A binder for the DprA winged helix domain-containing protein faced a chemically mixed site, where acidic and basic side chains lay among exposed hydrophobic groups and loop backbone. Covering such a surface strips water from polar groups, which then need new partners.

Target sequence: MDTTDYMILKAIADLRLASPRADQIATHVRLDAEELEARLGILEMEGYIRTRSGEDIPGVTLPGGIFAASITDRGRKALSGNRWQ

Starting minibinder, 94 residues: SLSLEELKRKVSKIEDEVDRLLVLIAAAIALGFSFEEIEDVVEELLEVAKDKDELLNAKDYLEWQVDRGDFKTEEARKEVRSKISEYLDEKINQ

In silico complex, binder last:
Amino acid sequence: MDTTDYMILKAIADLRLASPRADQIATHVRLDAEELEARLGILEMEGYIRTRSGEDIPGVTLPGGIFAASITDRGRKALSGNRWQ
Amino acid sequence: SLSLEELKRKVSKIEDEVDRLLVLIAAAIALGFSFEEIEDVVEELLEVAKDKDELLNAKDYLEWQVDRGDFKTEEARKEVRSKISEYLDEKINQ
């Protein structure tokens, strides 16, 4: 997990929402939609987050359909490791 | 091209009123709506926001969405950005 992925994971945890929207995450980390979606896909495949699809809302739903993401227990453990801060 | 009414239907399942209005405005911005077309929604957001912290968060979010938006010209982007900032700042500074 690189620094950018760590910042995404931290943003999801810090937003204090059960399932922060992808556009809220993008605002927090200042990433474009394509890059954010690619990184969220990898984080989900590695088990750090779960993504949720939703209604296709322009500028809000990512191009591949990701609407929101939530952090898993594995993701929380990765944040507490401290080596990516 | 989606109308504002179609966008309202798309966001209707969002329970939180402020979140729903912000997503609606963000979607309209993404489609290049003029400020005049979204002015009533922005005014509704100002009426329902509960405190200055929520308005400041809304401003940061909407300015980011304008900066990312697909506007035909930079003049159009600048106009929308300026108006959103003006309306939110006026309410914040009351």

All structures and effects on binding described here were computed, not measured. Each mutant was compared with the parent sequence, meaning the best design up to that point.

K to H at position 10 made predicted affinity much lower. In the binder's first helix, K10 had formed a salt bridge with target E55 and a hydrogen bond to the backbone of target D56. The mutant could not be placed reliably, perhaps because histidine, shorter and mostly neutral, could not replace those bonds.

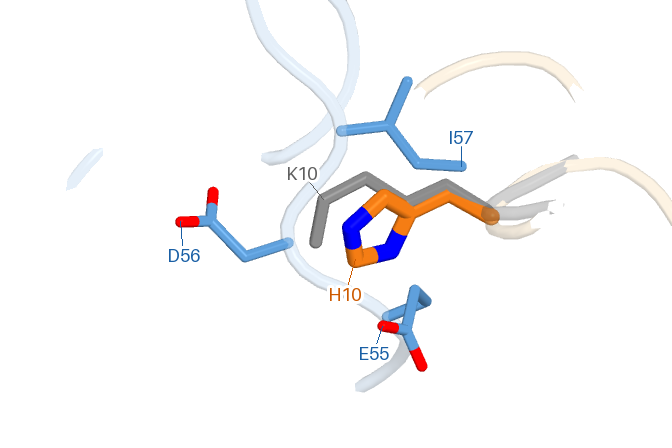
K to H at position 10 on the parent's pose, with the old side chain gray, the new one orange, and target E55, D56 and I57 blue. The close-ups each come from a single predicted structure, whose polar contacts are dashed; some don't hold up in repeat predictions, and the text doesn't count them.

V to N at position 23 scored far below the parent sequence. This valine in the second helix had rested against target R21, I57 and V60. No dependable binding geometry emerged with asparagine, whose amide was probably costly to bury against nonpolar atoms.

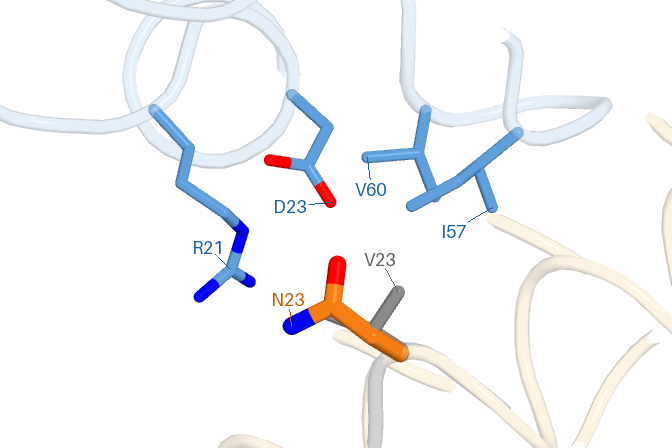
V to N at position 23 on the parent's pose, with target R21, D23, I57 and V60.

For K to R at position 10, the predicted effect was negative. Arginine kept the charge that had paired with target E55, yet the binder's placement became uncertain. The shape of lysine's compact ammonium tip may therefore have mattered along with its charge.

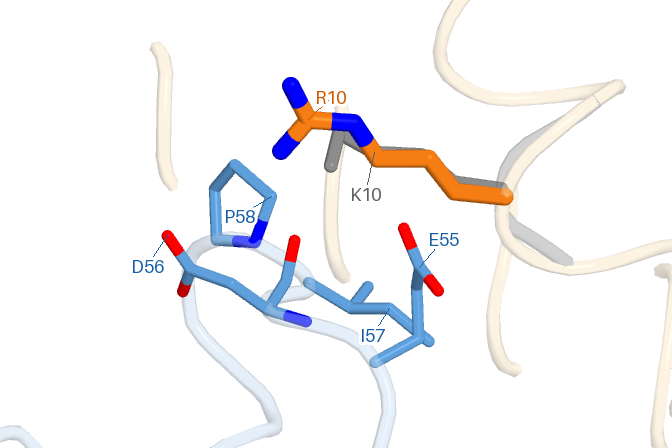
K to R at position 10 on the parent's pose, with target E55, D56, I57 and P58.

With L to M at position 7, the modelled interaction got weaker. L7, in the first helix, had leaned on target P58. Flexible methionine may have fitted the proline ring less well, although the mutant complex was too uncertain to show this.

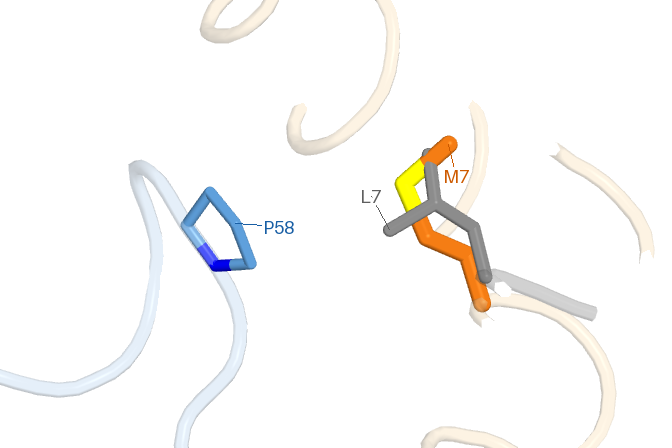
L to M at position 7, with target P58.

W to Y at position 64 left predicted affinity about the same and was not kept. From the fourth helix, tryptophan had covered target T27 and R30; tyrosine did likewise and also reached A26. Either aromatic ring apparently served against this target helix.

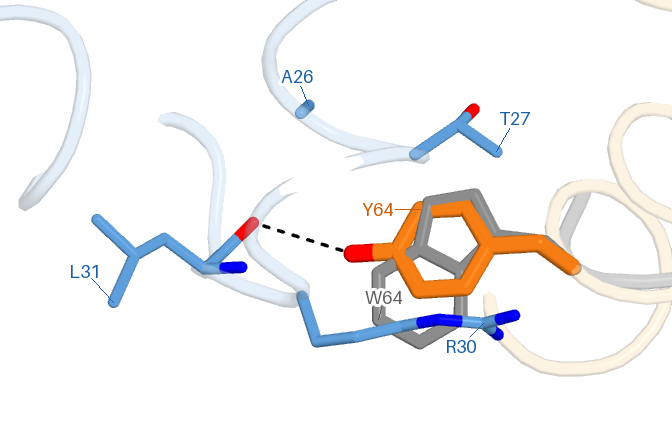
W to Y at position 64, with target A26, T27, R30 and L31.

L to Q at position 31 was predicted to stabilize the complex greatly, and this mutant became the parent sequence. The leucine, in the second helix, had touched target P58, whereas glutamine had no lasting partner, and the binder shifted. Binder K10 gained contact with target I57, binder I14 met target F67, and binder D19 formed a salt bridge with target R52. Meanwhile binder L2 and L7 left P58, and V23 left target R21. The benefit probably came from this repositioning rather than any bond made by glutamine.

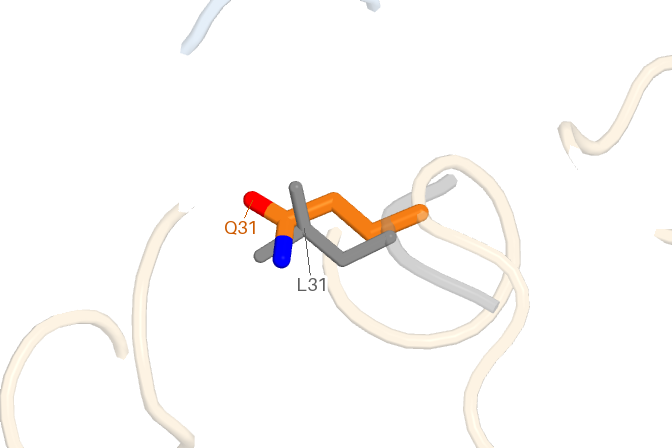
L to Q at position 31, with the old binder overlaid on the new pose.

K to Q at position 10, together with D to S at position 19, had a strongly negative predicted effect. Binder K10 had paired with target E55, while D19 in the second helix had bridged to target R21 and R52 and touched F67. Removing these charges plausibly explained the lack of a credible bound model, but their shares could not be separated.

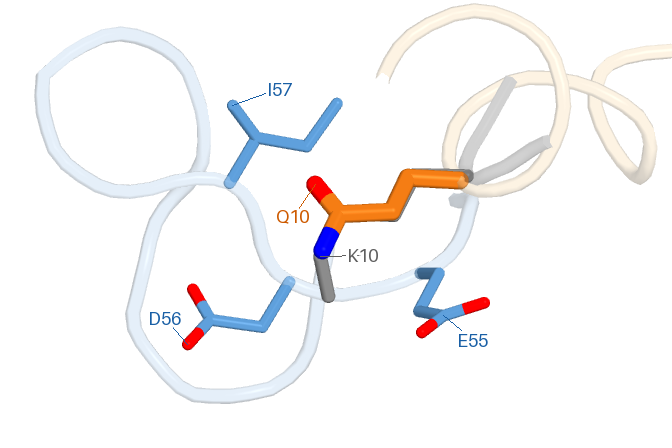
K to Q at position 10 on the parent's pose, with target E55, D56 and I57.

D to N at position 19 with A to S at position 27 scored far below the parent sequence, and no reliable arrangement was found. Asparagine lacked the charge that had attracted target R21 and R52. Serine added a hydroxyl to the second helix where alanine had grazed hydrophobic target I57 and V60. Either substitution could have been responsible.

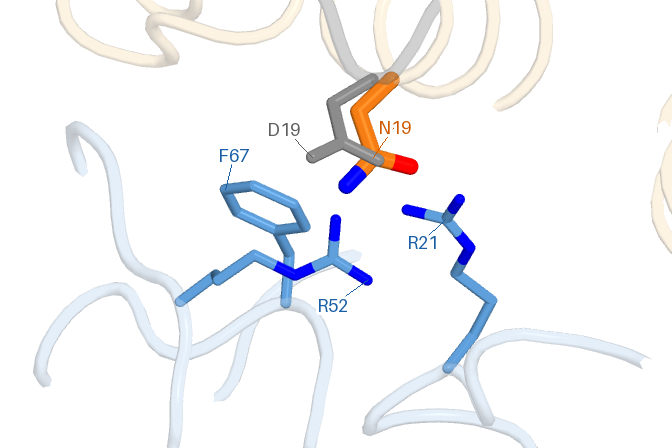
D to N at position 19 on the parent's pose, with target R21, R52 and F67.

After N to E at position 57, predicted affinity was higher, and the substitution was carried forward. Asparagine in the fourth helix had contacted target L17. Glutamate kept that contact, lay against target A18 and hydrogen bonded to its backbone. The longer side chain presumably brought an acceptor within reach of the loop.

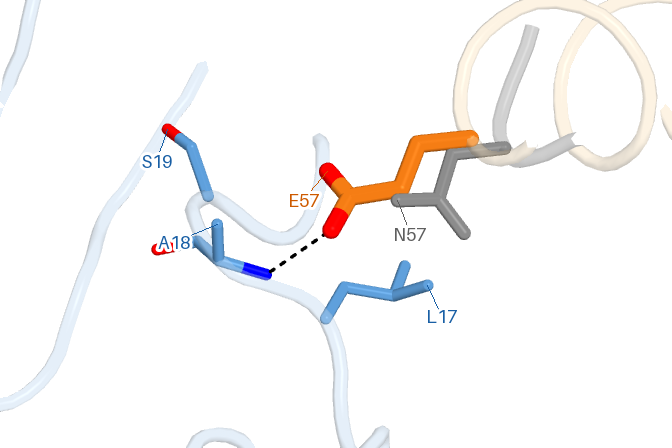
N to E at position 57, with target L17, A18 and S19.

D to N at position 60 plus V to A at position 66 made the modelled interaction stronger, and both entered the parent sequence. Neither fourth-helix position held a persistent target contact before or after, although D60 had paired with target R30 in the starting design. The contacts did not explain the gain, and neither substitution was tested alone.

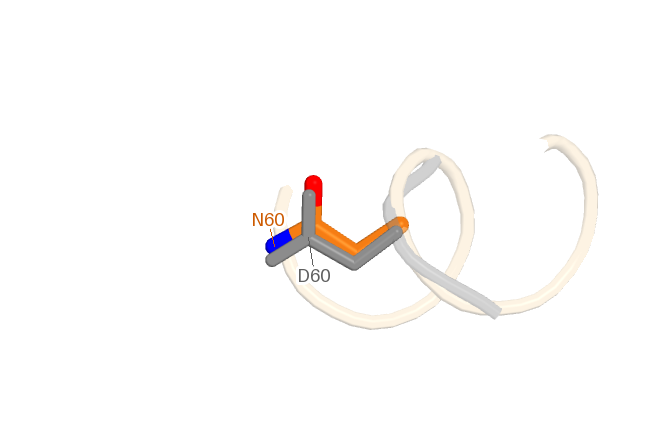
D to N at position 60 of the binder.

V to I at position 23 with A to L at position 27 was predicted to destabilize the complex severely. Binder V23 now sat against target F67, and A27 just brushed target I57 and V60. The mutant had no well-defined placement, possibly because the larger side chains crowded this face of the second helix.

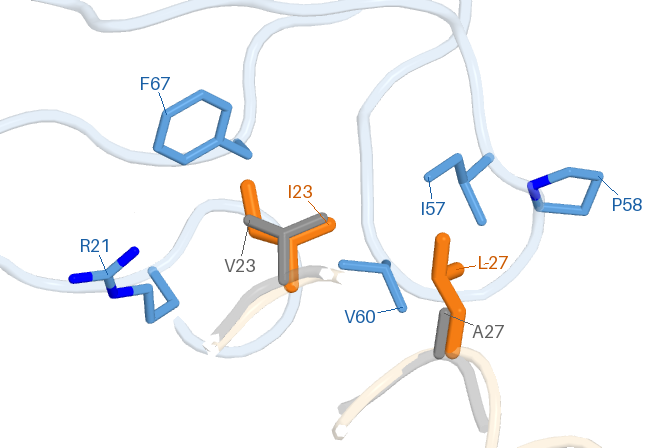
V to I at position 23 and A to L at position 27 on the parent's pose, with target R21, I57, P58, V60 and F67.

I to E at position 14 gave much lower predicted affinity. From a binder loop, isoleucine had nestled against target G54 and F67. Glutamate only skimmed these and S53, and binder E57 lost its hydrogen bond to target A18. A carboxylate was probably a poor match for the phenyl ring.

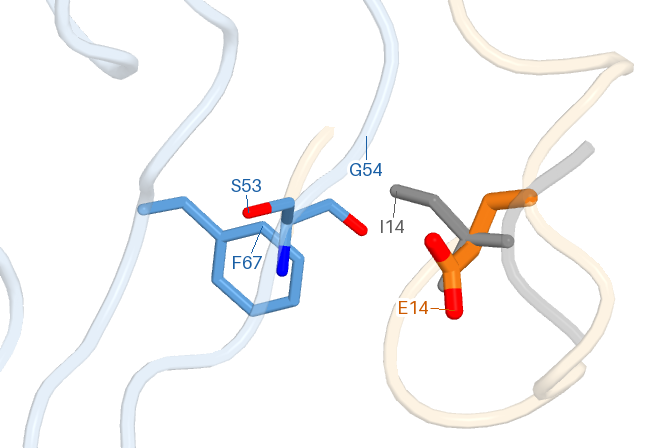
I to E at position 14, with target S53, G54 and F67.

A to L at position 27, on its own, scored far below the parent sequence and could not be positioned with confidence. Alanine's light contact with target I57 and V60 apparently did not signal room for leucine. This substitution could account for the earlier paired result, leaving the effect of isoleucine at position 23 unknown.

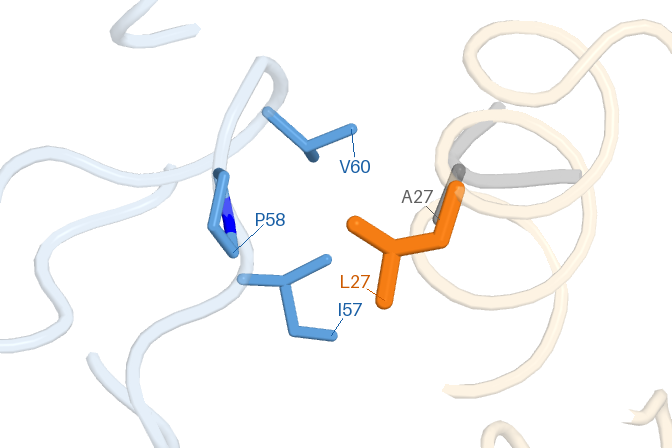
A to L at position 27 on the parent's pose, with target I57, P58 and V60.

For Y to E at position 87, the predicted effect was roughly neutral, and the parent sequence stayed as it was. Neither side chain at this fifth-helix position engaged the target consistently, which likely explained the tolerance.

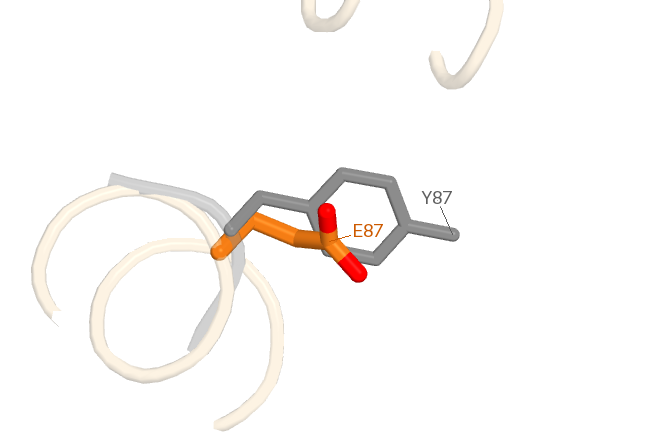
Y to E at position 87 of the binder.

With K to N at position 10, the modelled interaction got much weaker. Asparagine still touched target I57 but lost the salt bridge to E55 and the hydrogen bond to the D56 backbone. Binder K13 paired with E55 instead, evidently without making up the loss.

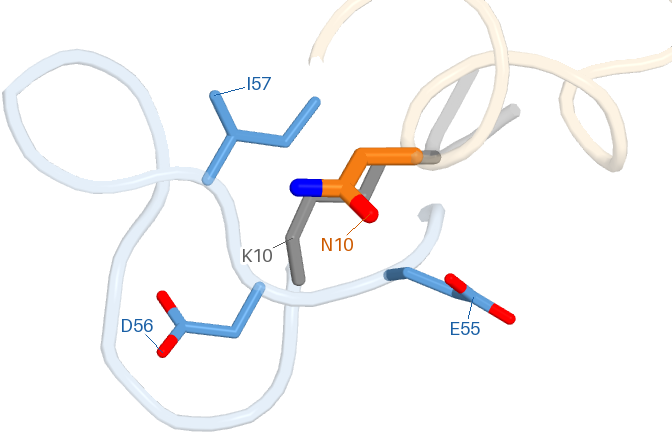
K to N at position 10, with target E55, D56 and I57.

V to F at position 18 combined with E to K at position 39 lowered predicted affinity. These positions, in the second and third helices, had lacked stable target contacts, and afterwards only F18 brushed target R21. Binder E57 exchanged its bond to the target A18 backbone for a salt bridge with R21, and binder N60 hydrogen bonded to target Q24. That trade may have been unfavorable, but it could not be assigned to either substitution.

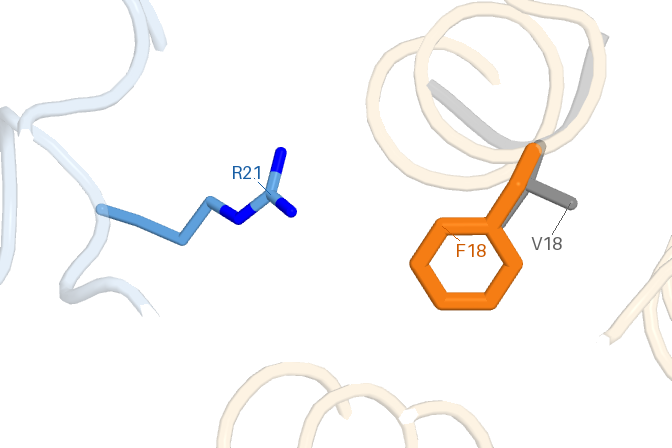
V to F at position 18, with target R21.

Y to E at position 61 had a large negative predicted effect. This fourth-helix tyrosine had lain against target R21, D23 and Q24 and hydrogen bonded to D23. Glutamate paired with R21 but brought its charge close to D23, probably causing repulsion. Binder D19 lost its bridges to target R21 and R52, and binder I14 left target F67, although binder V23 regained target R21, I57 and V60.

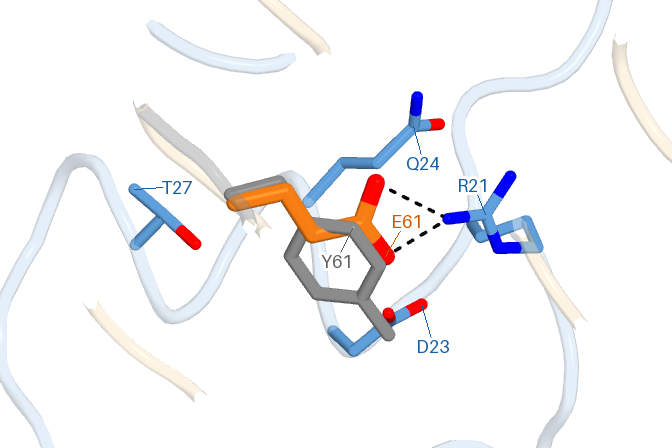
Y to E at position 61, with the old binder on the new pose and target R21, D23, Q24 and T27.

K to Q at position 10, on its own, was predicted to destabilize the complex greatly. Glutamine maintained none of lysine's contacts with target E55, D56 and I57, and binder K13 again took up E55. A neutral amide seemed inadequate at either length, and the earlier mutant that also carried S19 could have suffered from this substitution alone.

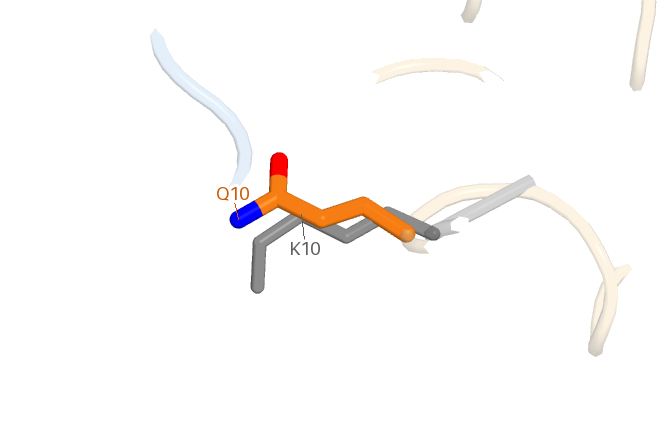
K to Q at position 10, with the old binder overlaid on the new pose.

E to L at position 57 scored far below the parent sequence. Leucine preserved the contacts with target L17 and A18 but could not make the hydrogen bonds that glutamate now formed with the backbone of A18 and S19. Those bonds, more than surface coverage, appeared to give glutamate its value.

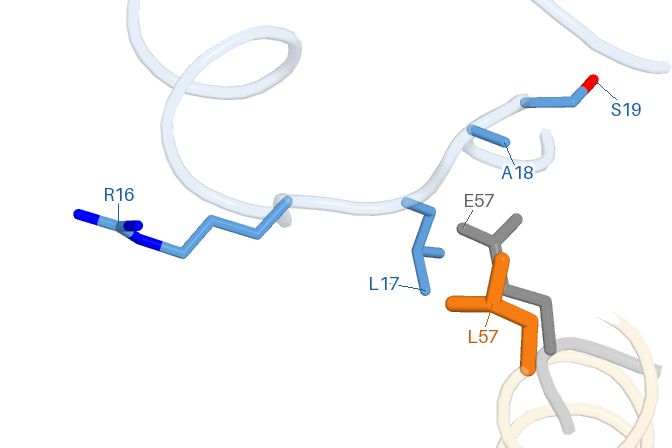
E to L at position 57, with target R16, L17, A18 and S19.

The best design carried L to Q at position 31, N to E at position 57, D to N at position 60 and V to A at position 66. Its predicted affinity was far higher than that of the starting design, and its interface was modelled with confidence.

Final sequence: SLSLEELKRKVSKIEDEVDRLLVLIAAAIAQGFSFEEIEDVVEELLEVAKDKDELLEAKNYLEWQADRGDFKTEEARKEVRSKISEYLDEKINQ

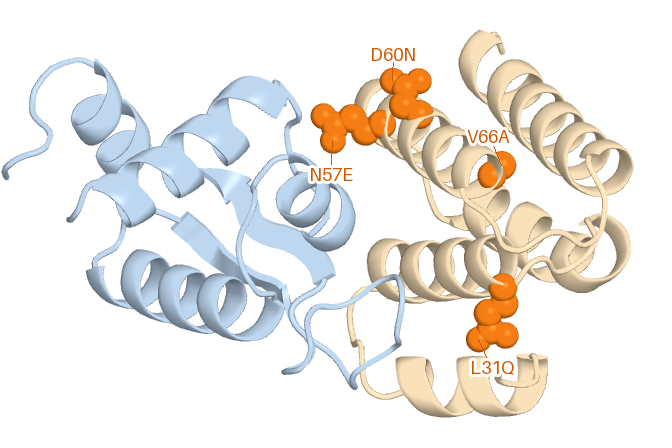
The final complex, with the target pale blue, the binder pale orange and the side chains that differ from the start as orange spheres.

Overall, the predictions favored precisely placed charges around a small hydrophobic contact. Position 10 called for lysine, which engaged target E55, I57 and the D56 backbone, while binder R9 also paired with E55. Position 57 did best with glutamate reaching the backbone of target A18 and S19. Nonpolar binder I14 and V23 covered target F67, beside binder D19 bridging to target R21 and R52, although D19 was never substituted alone. Against the target helix bearing D23, Q24 and T27, the models favored tyrosine at position 61, accompanied by a hydrogen bond from binder Q65 and an aromatic ring at 64. They also preferred glutamine to leucine at 31, despite its lack of direct contact. They disfavored replacing K10, even with arginine, as well as glutamate at 14 or 61, a polar amide at 23 in the starting pose, added bulk at 27, and a purely hydrophobic side chain at 57.